Replacements in a nanobody directed at an AraC family ligand binding domain

The target was an AraC family ligand binding domain-containing protein from Alphaproteobacteria.

Target sequence: MSAIRRVRSSERVFSQIGGPPGTITVSRDVSTKESQSFGVSVGLFENCDMEWTVLYDEYMYILEGTLSLETREGTFDLEPGDGIWLPDGTWMVYRAEFARAVIVVEPVNWREIHGYE

Starting nanobody, numbered sequentially along the chain: EVQLQASGGGLVQAGGSLRLSCAASGRTSNIYAMAWFRQAPGKEREFVTAILWFNDLTSYTDSVKGRFTISRDNAKNTVYLEMNSLKPEDTAVYYCATSLRSLVGFPGQESEYDYWGQGTQVTVSS

Here is the predicted structure of the unmutated complex.
Amino acid sequence: MSAIRRVRSSERVFSQIGGPPGTITVSRDVSTKESQSFGVSVGLFENCDMEWTVLYDEYMYILEGTLSLETREGTFDLEPGDGIWLPDGTWMVYRAEFARAVIVVEPVNWREIHGYE
Amino acid sequence: EVQLQASGGGLVQAGGSLRLSCAASGRTSNIYAMAWFRQAPGKEREFVTAILWFNDLTSYTDSVKGRFTISRDNAKNTVYLEMNSLKPEDTAVYYCATSLRSLVGFPGQESEYDYWGQGTQVTVSS
Repeated sequence: MSAIRRVRSSERVFSQIGGPPGTITVSRDVSTKESQSFGVSVGLFENCDMEWTVLYDEYMYILEGTLSLETREGTFDLEPGDGIWLPDGTWMVYRAEFARAVIVVEPVNWREIHGYE
Repeated sequence: EVQLQASGGGLVQAGGSLRLSCAASGRTSNIYAMAWFRQAPGKEREFVTAILWFNDLTSYTDSVKGRFTISRDNAKNTVYLEMNSLKPEDTAVYYCATSLRSLVGFPGQESEYDYWGQGTQVTVSS
């Protein structure tokens, strides 16, 4: 059973998950260490252009900057305060000069389920 | 249409190392993932490893974890397989394969891959 854990903004350590071009880095506030259901990260998108099909349900909420998501249903430009629901299997291209976002995924162990490291 | 050329195979003693290369040519702009499979004599072809083209996401079959490393050079349209601590059971023809579409199933399913190379022989002597 996981204890309640506050994550201070100053404690976050970001690791790269995407790029080049640019970078996409994340700090995981809620991972498989805490949760058996959803995961929560803060993501930094910097000069990025990354194609990805999600293997999980995803919600993103923009904290700062602008994030553009090209999808098969059109391109969505997201500003601070905007959110977007991205169901499992959605193809997209992430583009940003700079954006900071909260990223929620379910299930948190999607890498294990799909055979990724 | 994509053509794949695997190279770098050879004969090596157990405990040794080899590096395989797989170069893609043709219509390479849509590459989403590349993978290595292998087929030993008298056995079905089996998954070894895969890498997604635009991020750091990789997958390895259990028997090669810690010994094999896949990497990519997008500028050269090439994937590499570094094989260390080789064992006689690694003896096989190694095939590279590429997917031009998203992998939504298990990356070790052969049906996820659209184009295949001719293979390169790896022989590990005891």

All structures and binding effects described here were computed, and none was measured.

The first variant, with aspartate in place of Ser59 and valine in place of Leu103, was predicted to bind far worse than the starting design, which remained the current lead. Ser59, in CDR2, had hydrogen-bonded to the backbone of target Gly115 and rested against target Tyr116, while Leu103, in CDR3, only grazed the target. The variant had no reliable pose, and neither replacement could be singled out.

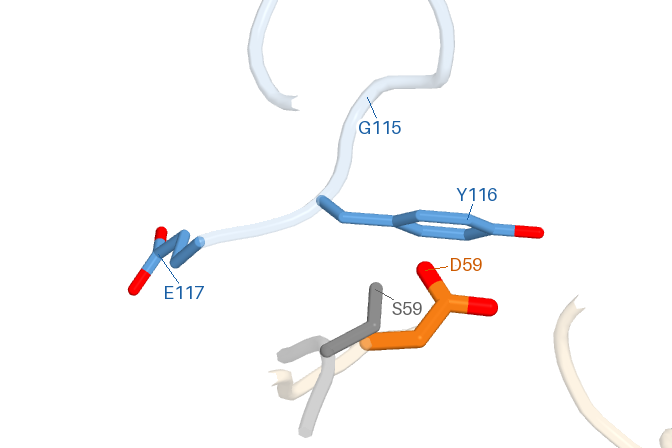
Aspartate in place of Ser59 beside target Gly115, Tyr116 and Glu117, with the old side chain gray, the new one orange and target residues blue. The close-ups each come from a single predicted structure, whose polar contacts are dashed; the discussion ignores those that don't recur across predictions.

With phenylalanine in place of Leu52 and isoleucine in place of Val104, predicted binding deteriorated sharply, and the pair was dropped. Leu52, in CDR2, had packed against target Trp52 and Tyr116, whereas Val104, in CDR3, made only glancing contact. The complex could not be modelled with confidence, leaving the cause unresolved.

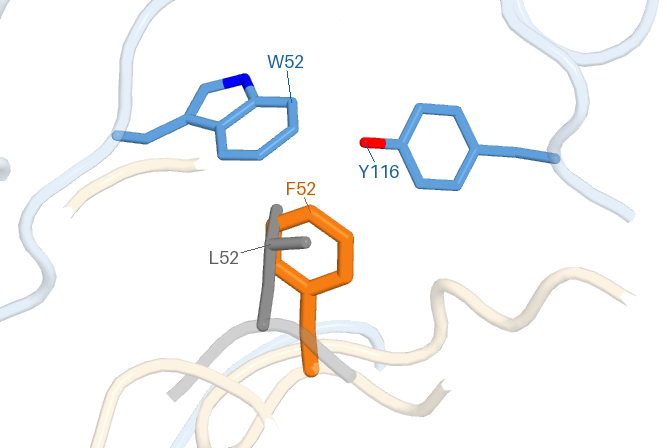
Phenylalanine in place of Leu52, with target Trp52 and Tyr116.

When the binder received phenylalanine in place of Leu57, its computed affinity fell steeply. This CDR2 leucine had lain against target Trp52, Trp110 and Tyr116. No dependable pose emerged, but the larger, rigid ring may have fitted this aromatic cluster less comfortably. Leucine was retained.

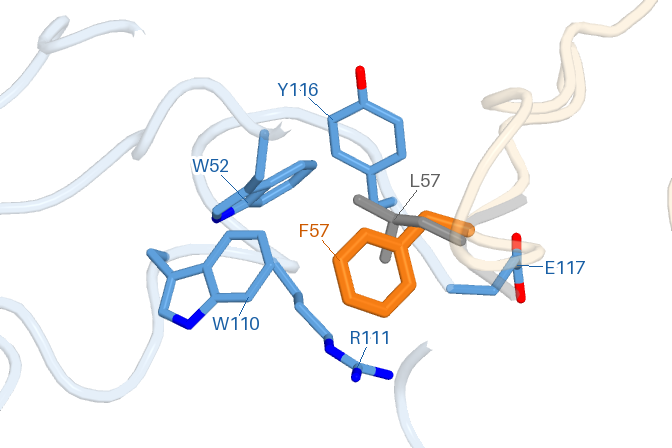
Phenylalanine in place of Leu57, with target Trp52, Trp110, Arg111, Tyr116 and Glu117.

Applied to the current lead, serine in place of Tyr32 was predicted to be roughly neutral and was not adopted. The CDR1 tyrosine had packed against target Glu51 and hydrogen-bonded to the backbone of target Thr53; serine made no lasting contact. Binder Leu57 also lost its packing on target Trp52, and binder Ser102 switched from a side-chain to a backbone hydrogen bond with target Thr53. New packing of binder Leu103 against target Thr53 and Leu55 may have offset the losses.

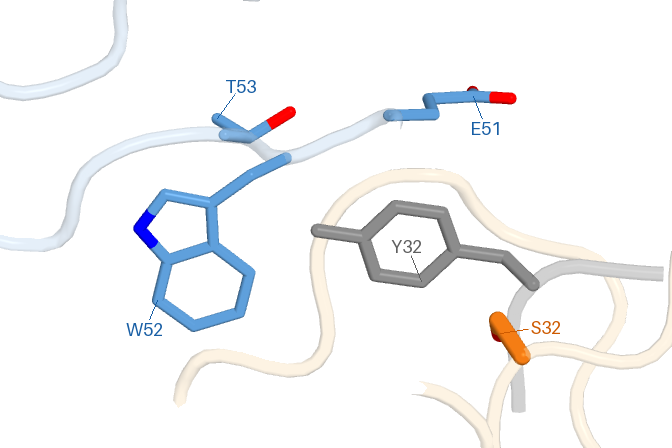
Serine in place of Tyr32, with target Glu51, Trp52 and Thr53.

Serine in place of Asn55 together with phenylalanine in place of Asp56 appeared to leave modelled affinity higher, and this variant became the current lead. Both sites lay in CDR2, and position 55 touched the target only lightly before and after. Asp56 had packed against target Ile17, whereas Phe56 packed against target Gln16 and formed a main-chain hydrogen bond with that isoleucine. Pairing with this target strand plausibly helped, though the replacements were not tested separately.

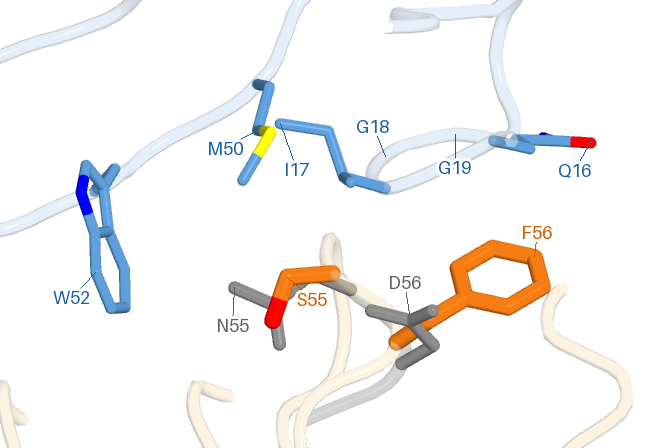
Phenylalanine in place of Asp56 and serine in place of Asn55, with target Gln16 to Gly19, Met50 and Trp52.

Isoleucine in place of Leu57 and leucine in place of Pro107 were expected to make a far looser binder, and neither was kept. Leu57 had been nestled among target Trp52, Trp110, Arg111 and Tyr116, and Pro107, in CDR3, had met the same tyrosine. No trustworthy pose was found. Either the different branching of isoleucine or the loss of proline's rigidity could have disturbed the fit.

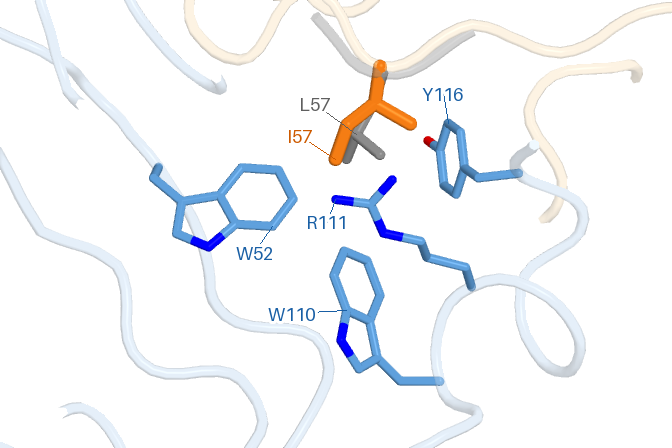
Isoleucine in place of Leu57, overlaid on the earlier design's pose, with target Trp52, Trp110, Arg111 and Tyr116.

The variant with arginine in place of Phe54 was predicted to bind worse and was set aside. This CDR2 position kept its main-chain hydrogen bond with target Gly19 but lost its packing against target Glu51. Arginine formed no salt bridge with that glutamate, so it seemingly gave up a contact without gaining one.

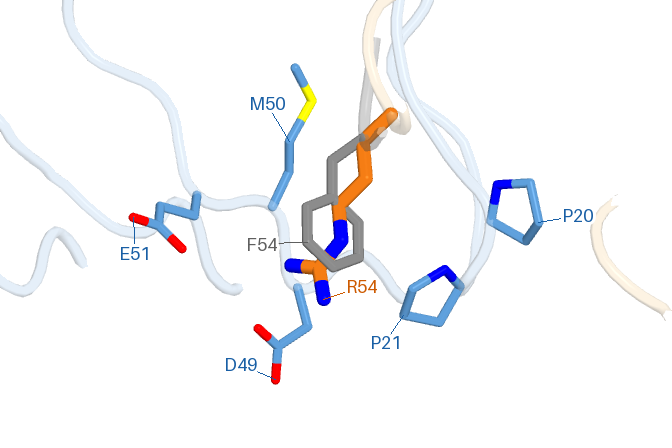
Arginine in place of Phe54, with target Pro20, Pro21, Asp49, Met50 and Glu51.

With aspartate in place of Phe56, lysine in place of Thr58, serine in place of Gly108 and alanine in place of Glu112, computed binding deteriorated greatly, and the current lead stood. Phe56 and Thr58, in CDR2, had made main-chain hydrogen bonds with target Ile17 and Glu117, respectively, while the two CDR3 residues had no stable contacts. The variant's pose was too uncertain to show what had happened.

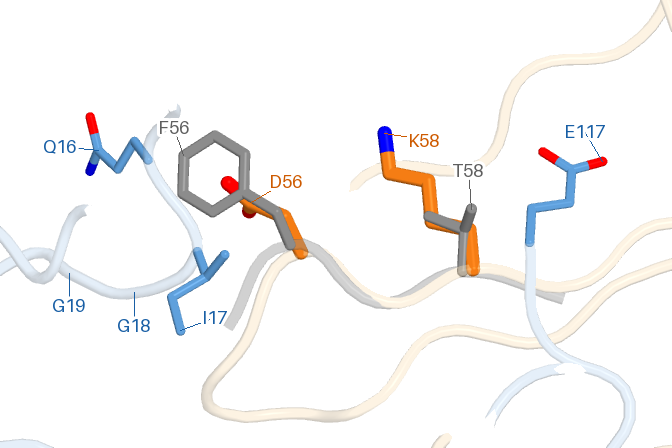
Aspartate in place of Phe56 and lysine in place of Thr58, with target Gln16 to Gly19 and Glu117.

When the binder took threonine in place of Phe56, lysine in place of Thr58, and proline in place of both Leu103 and Phe106, its predicted affinity fell markedly, and the set was rejected. Positions 56 and 58 kept their main-chain bonds, and Thr56 added a hydrogen bond to the backbone of target Ile17. The CDR3 prolines, like their predecessors, had little contact with the target. Framework Lys65 of the binder, however, lost its salt bridge with target Glu117. That loss, or a proline-constrained loop, may have contributed.

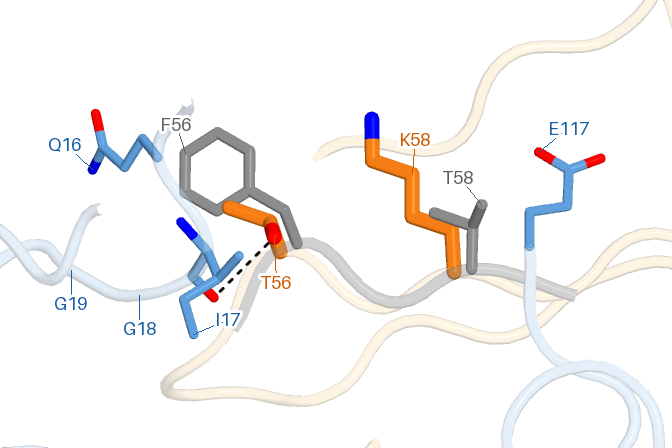
Threonine in place of Phe56 and lysine in place of Thr58, with target Gln16 to Gly19 and Glu117.

Applied together, serine in place of Asn30, phenylalanine in place of Leu52, lysine in place of Phe54 and arginine in place of Gly105 favored binding in the model, and all were carried into the current lead. Position 30, in CDR1, stayed clear of the target, and Phe52 preserved the packing against target Trp52 and Tyr116. Lys54 traded the phenylalanine's contacts for a salt bridge with target Glu51.

In CDR3, where glycine had made no persistent contact, Arg105 packed against target Leu55 and His114, bonded to that histidine through its backbone, and formed a salt bridge with target Asp88. Binder Ser102 and Val104 gained backbone hydrogen bonds to target Thr53 and Tyr116, respectively, and binder Leu103 settled against that threonine. Charge pairing and a better-seated CDR3 offered a plausible explanation, although no replacement was isolated.

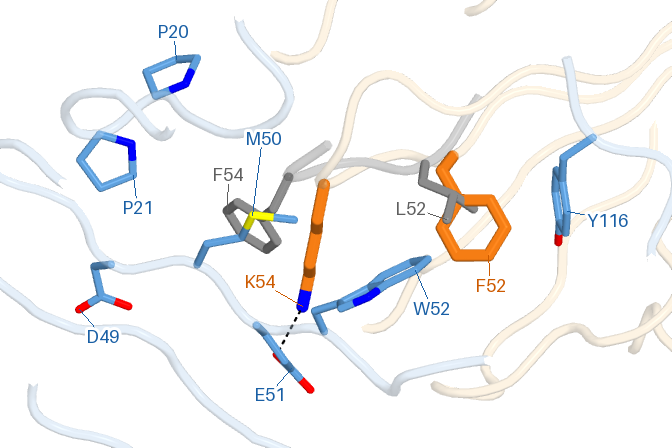
Lysine in place of Phe54 and phenylalanine in place of Leu52, with target Pro20, Pro21, Asp49 to Trp52 and Tyr116.

Phenylalanine in place of Tyr32 with tryptophan in place of Val104 seemed to leave computed affinity much lower, and both were discarded. Phe32 still packed against target Glu51 but lacked the hydroxyl that had been hydrogen-bonding to it. Trp104 kept the backbone bond to target Tyr116 and added packing there. Because serine had earlier been tolerated at position 32, the bulk of tryptophan was also suspect; the contacts did not account for so large a drop.

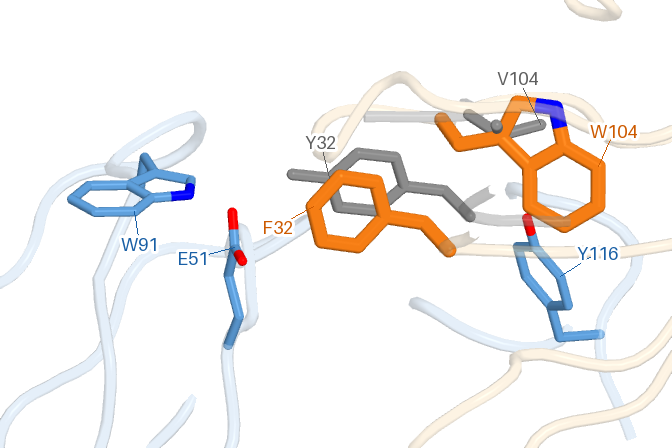
Phenylalanine in place of Tyr32 and tryptophan in place of Val104, with target Glu51, Trp91 and Tyr116.

Leucine in place of both Arg105 and Phe106 was expected to make the binder far looser than the current lead, which was kept. Leu105 made a backbone hydrogen bond to target Tyr116 but none of the arginine's contacts with target Leu55, Asp88 and His114. Leu106 lost the phenylalanine's packing against that histidine. New hydrogen bonds from binder Lys54 and Arg72 to the backbones of target Asp49 and Gly19, respectively, apparently could not compensate.

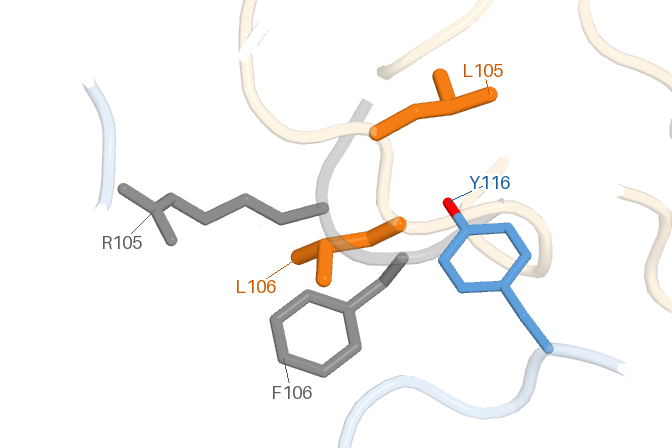
Leucine in place of Arg105 and Phe106 near target Tyr116, with the earlier binder overlaid on the new pose.

The variant with phenylalanine in place of both Lys54 and Arg105, leucine in place of Val104 and glutamate in place of Ser111 was computed to bind far worse and was not retained. Phe105 preserved the contacts with target Leu55 and His114, Leu104 kept its backbone bond, and position 111, in CDR3, remained uninvolved. The salt bridges with target Glu51 and Asp88 both vanished, however, and Phe54 merely brushed the surface. This suggested that hydrophobic rings could not stand in for the charge pairs.

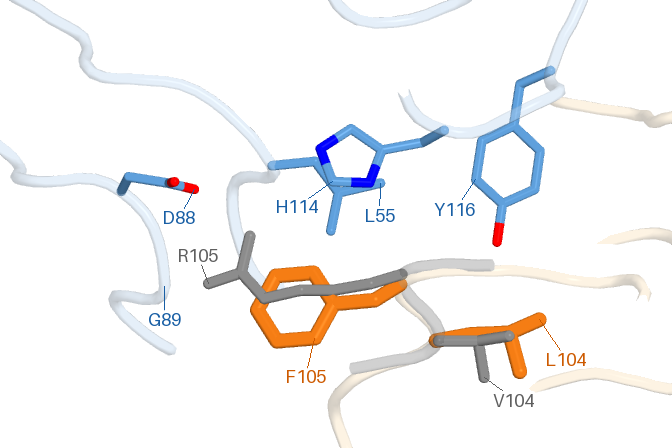
Phenylalanine in place of Arg105 and leucine in place of Val104, with target Leu55, Asp88, Gly89, His114 and Tyr116.

With asparagine in place of Tyr32 and arginine in place of Ser59, predicted binding deteriorated severely, leaving the current lead unchanged. Tyr32 had engaged target Glu51, and Ser59 target Gly115 and Tyr116. The variant could not be placed reliably. Both variants altering Ser59 had now fared this way, hinting that the site suited a small neutral residue, though each carried a second replacement.

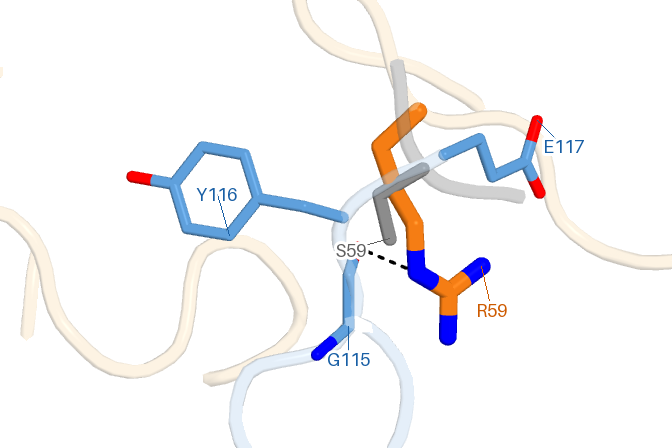
Arginine in place of Ser59, with target Gly115, Tyr116 and Glu117.

When the binder was given proline in place of Ser102, its modelled affinity fell sharply, so serine stayed. This CDR3 serine had hydrogen-bonded to target Thr53 through both backbone and side chain, whereas proline only packed against target Trp91. Having neither an amide hydrogen nor a hydroxyl, proline presumably could not maintain that anchor.

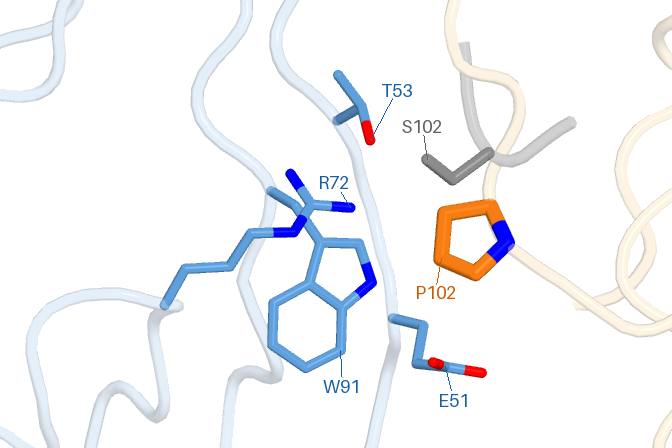
Proline in place of Ser102, with target Glu51, Thr53, Arg72 and Trp91.

Applied to the current lead, phenylalanine in place of Ser55 was predicted to favor binding and was carried forward. Serine had only skimmed target Ile17, Met50 and Trp52, while the ring packed against each of them. The gain most likely came from covering a hydrophobic patch that the small polar side chain had left largely unused.

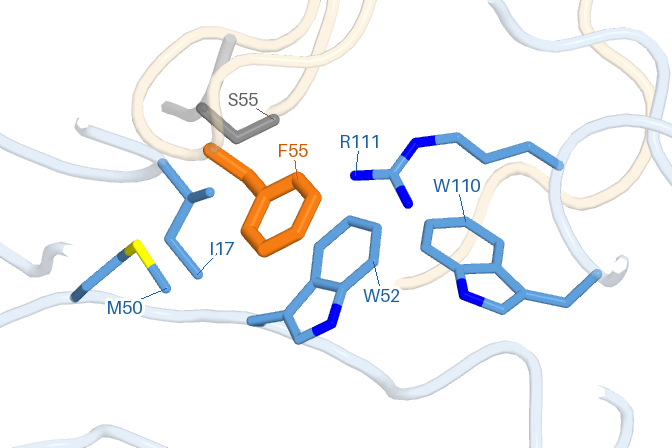
Phenylalanine in place of Ser55, with target Ile17, Met50, Trp52, Trp110 and Arg111.

Phenylalanine in place of both Leu57 and Ser102 appeared to leave predicted affinity lower, and the pair was not adopted. Each ring kept its predecessor's contacts, including the backbone bond from position 102 to target Thr53. Elsewhere, binder Phe55, Tyr60 and Leu103 gained contacts, but binder Tyr32 lost its hold on target Glu51 and Thr53, and binder Phe52 its packing against target Trp52. The added bulk may have displaced these neighbors.

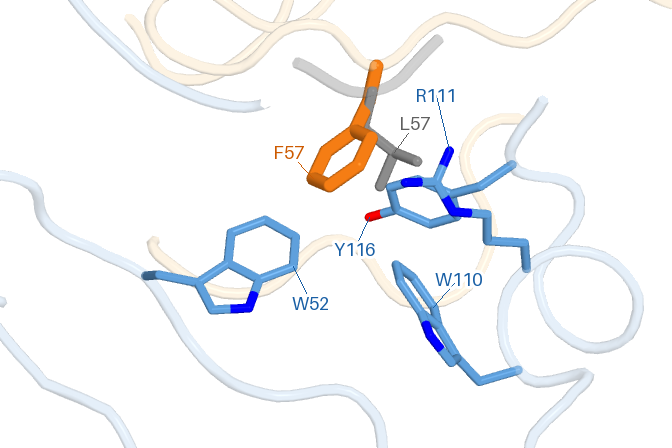
Phenylalanine in place of Leu57, with target Trp52, Trp110, Arg111 and Tyr116.

The best design overall thus carried Ser30, Phe52, Lys54, Phe55, Phe56 and Arg105. It had a confidently modelled interface and was predicted to bind far better than the starting nanobody.

Final sequence: EVQLQASGGGLVQAGGSLRLSCAASGRTSSIYAMAWFRQAPGKEREFVTAIFWKFFLTSYTDSVKGRFTISRDNAKNTVYLEMNSLKPEDTAVYYCATSLRSLVRFPGQESEYDYWGQGTQVTVSS

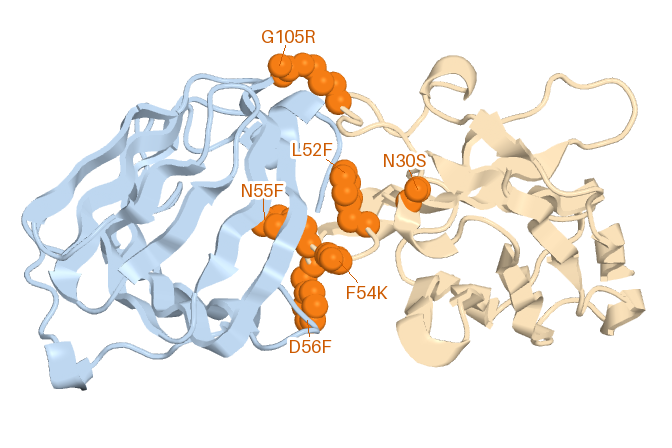
The final complex, with the target pale blue, the binder pale orange and side chains that differ from the start as orange spheres.

The predictions favored a largely hydrophobic CDR2 on this target. Binder Phe55 covered target Ile17, Met50 and Trp52, Phe56 lay along target Gln16 to Gly18, and Phe52 and Leu57 met target Trp52 and Tyr116. Polar contacts bordered this core: main-chain bonds from binder positions 54, 56 and 58, a hydrogen bond from the small Ser59 to target Gly115, and a salt bridge from binder Lys65 to target Glu117. Lysine suited binder position 54, although in the final model it contacted target Gly19, Asp49 and Met50 rather than Glu51.

In CDR3, the predictions favored a backbone hydrogen bond from position 102 to target Thr53, an arginine at 105 reaching target Asp88 and His114, and the packing of binder Phe106 and Pro107 against target His114 and Tyr116. Single replacements argued against phenylalanine at binder position 57, arginine at 54 and proline at 102. Combined replacements cautioned, less certainly, against lysine at 58, charge at 59, larger side chains at 104 and hydrophobic substitutes for Arg105.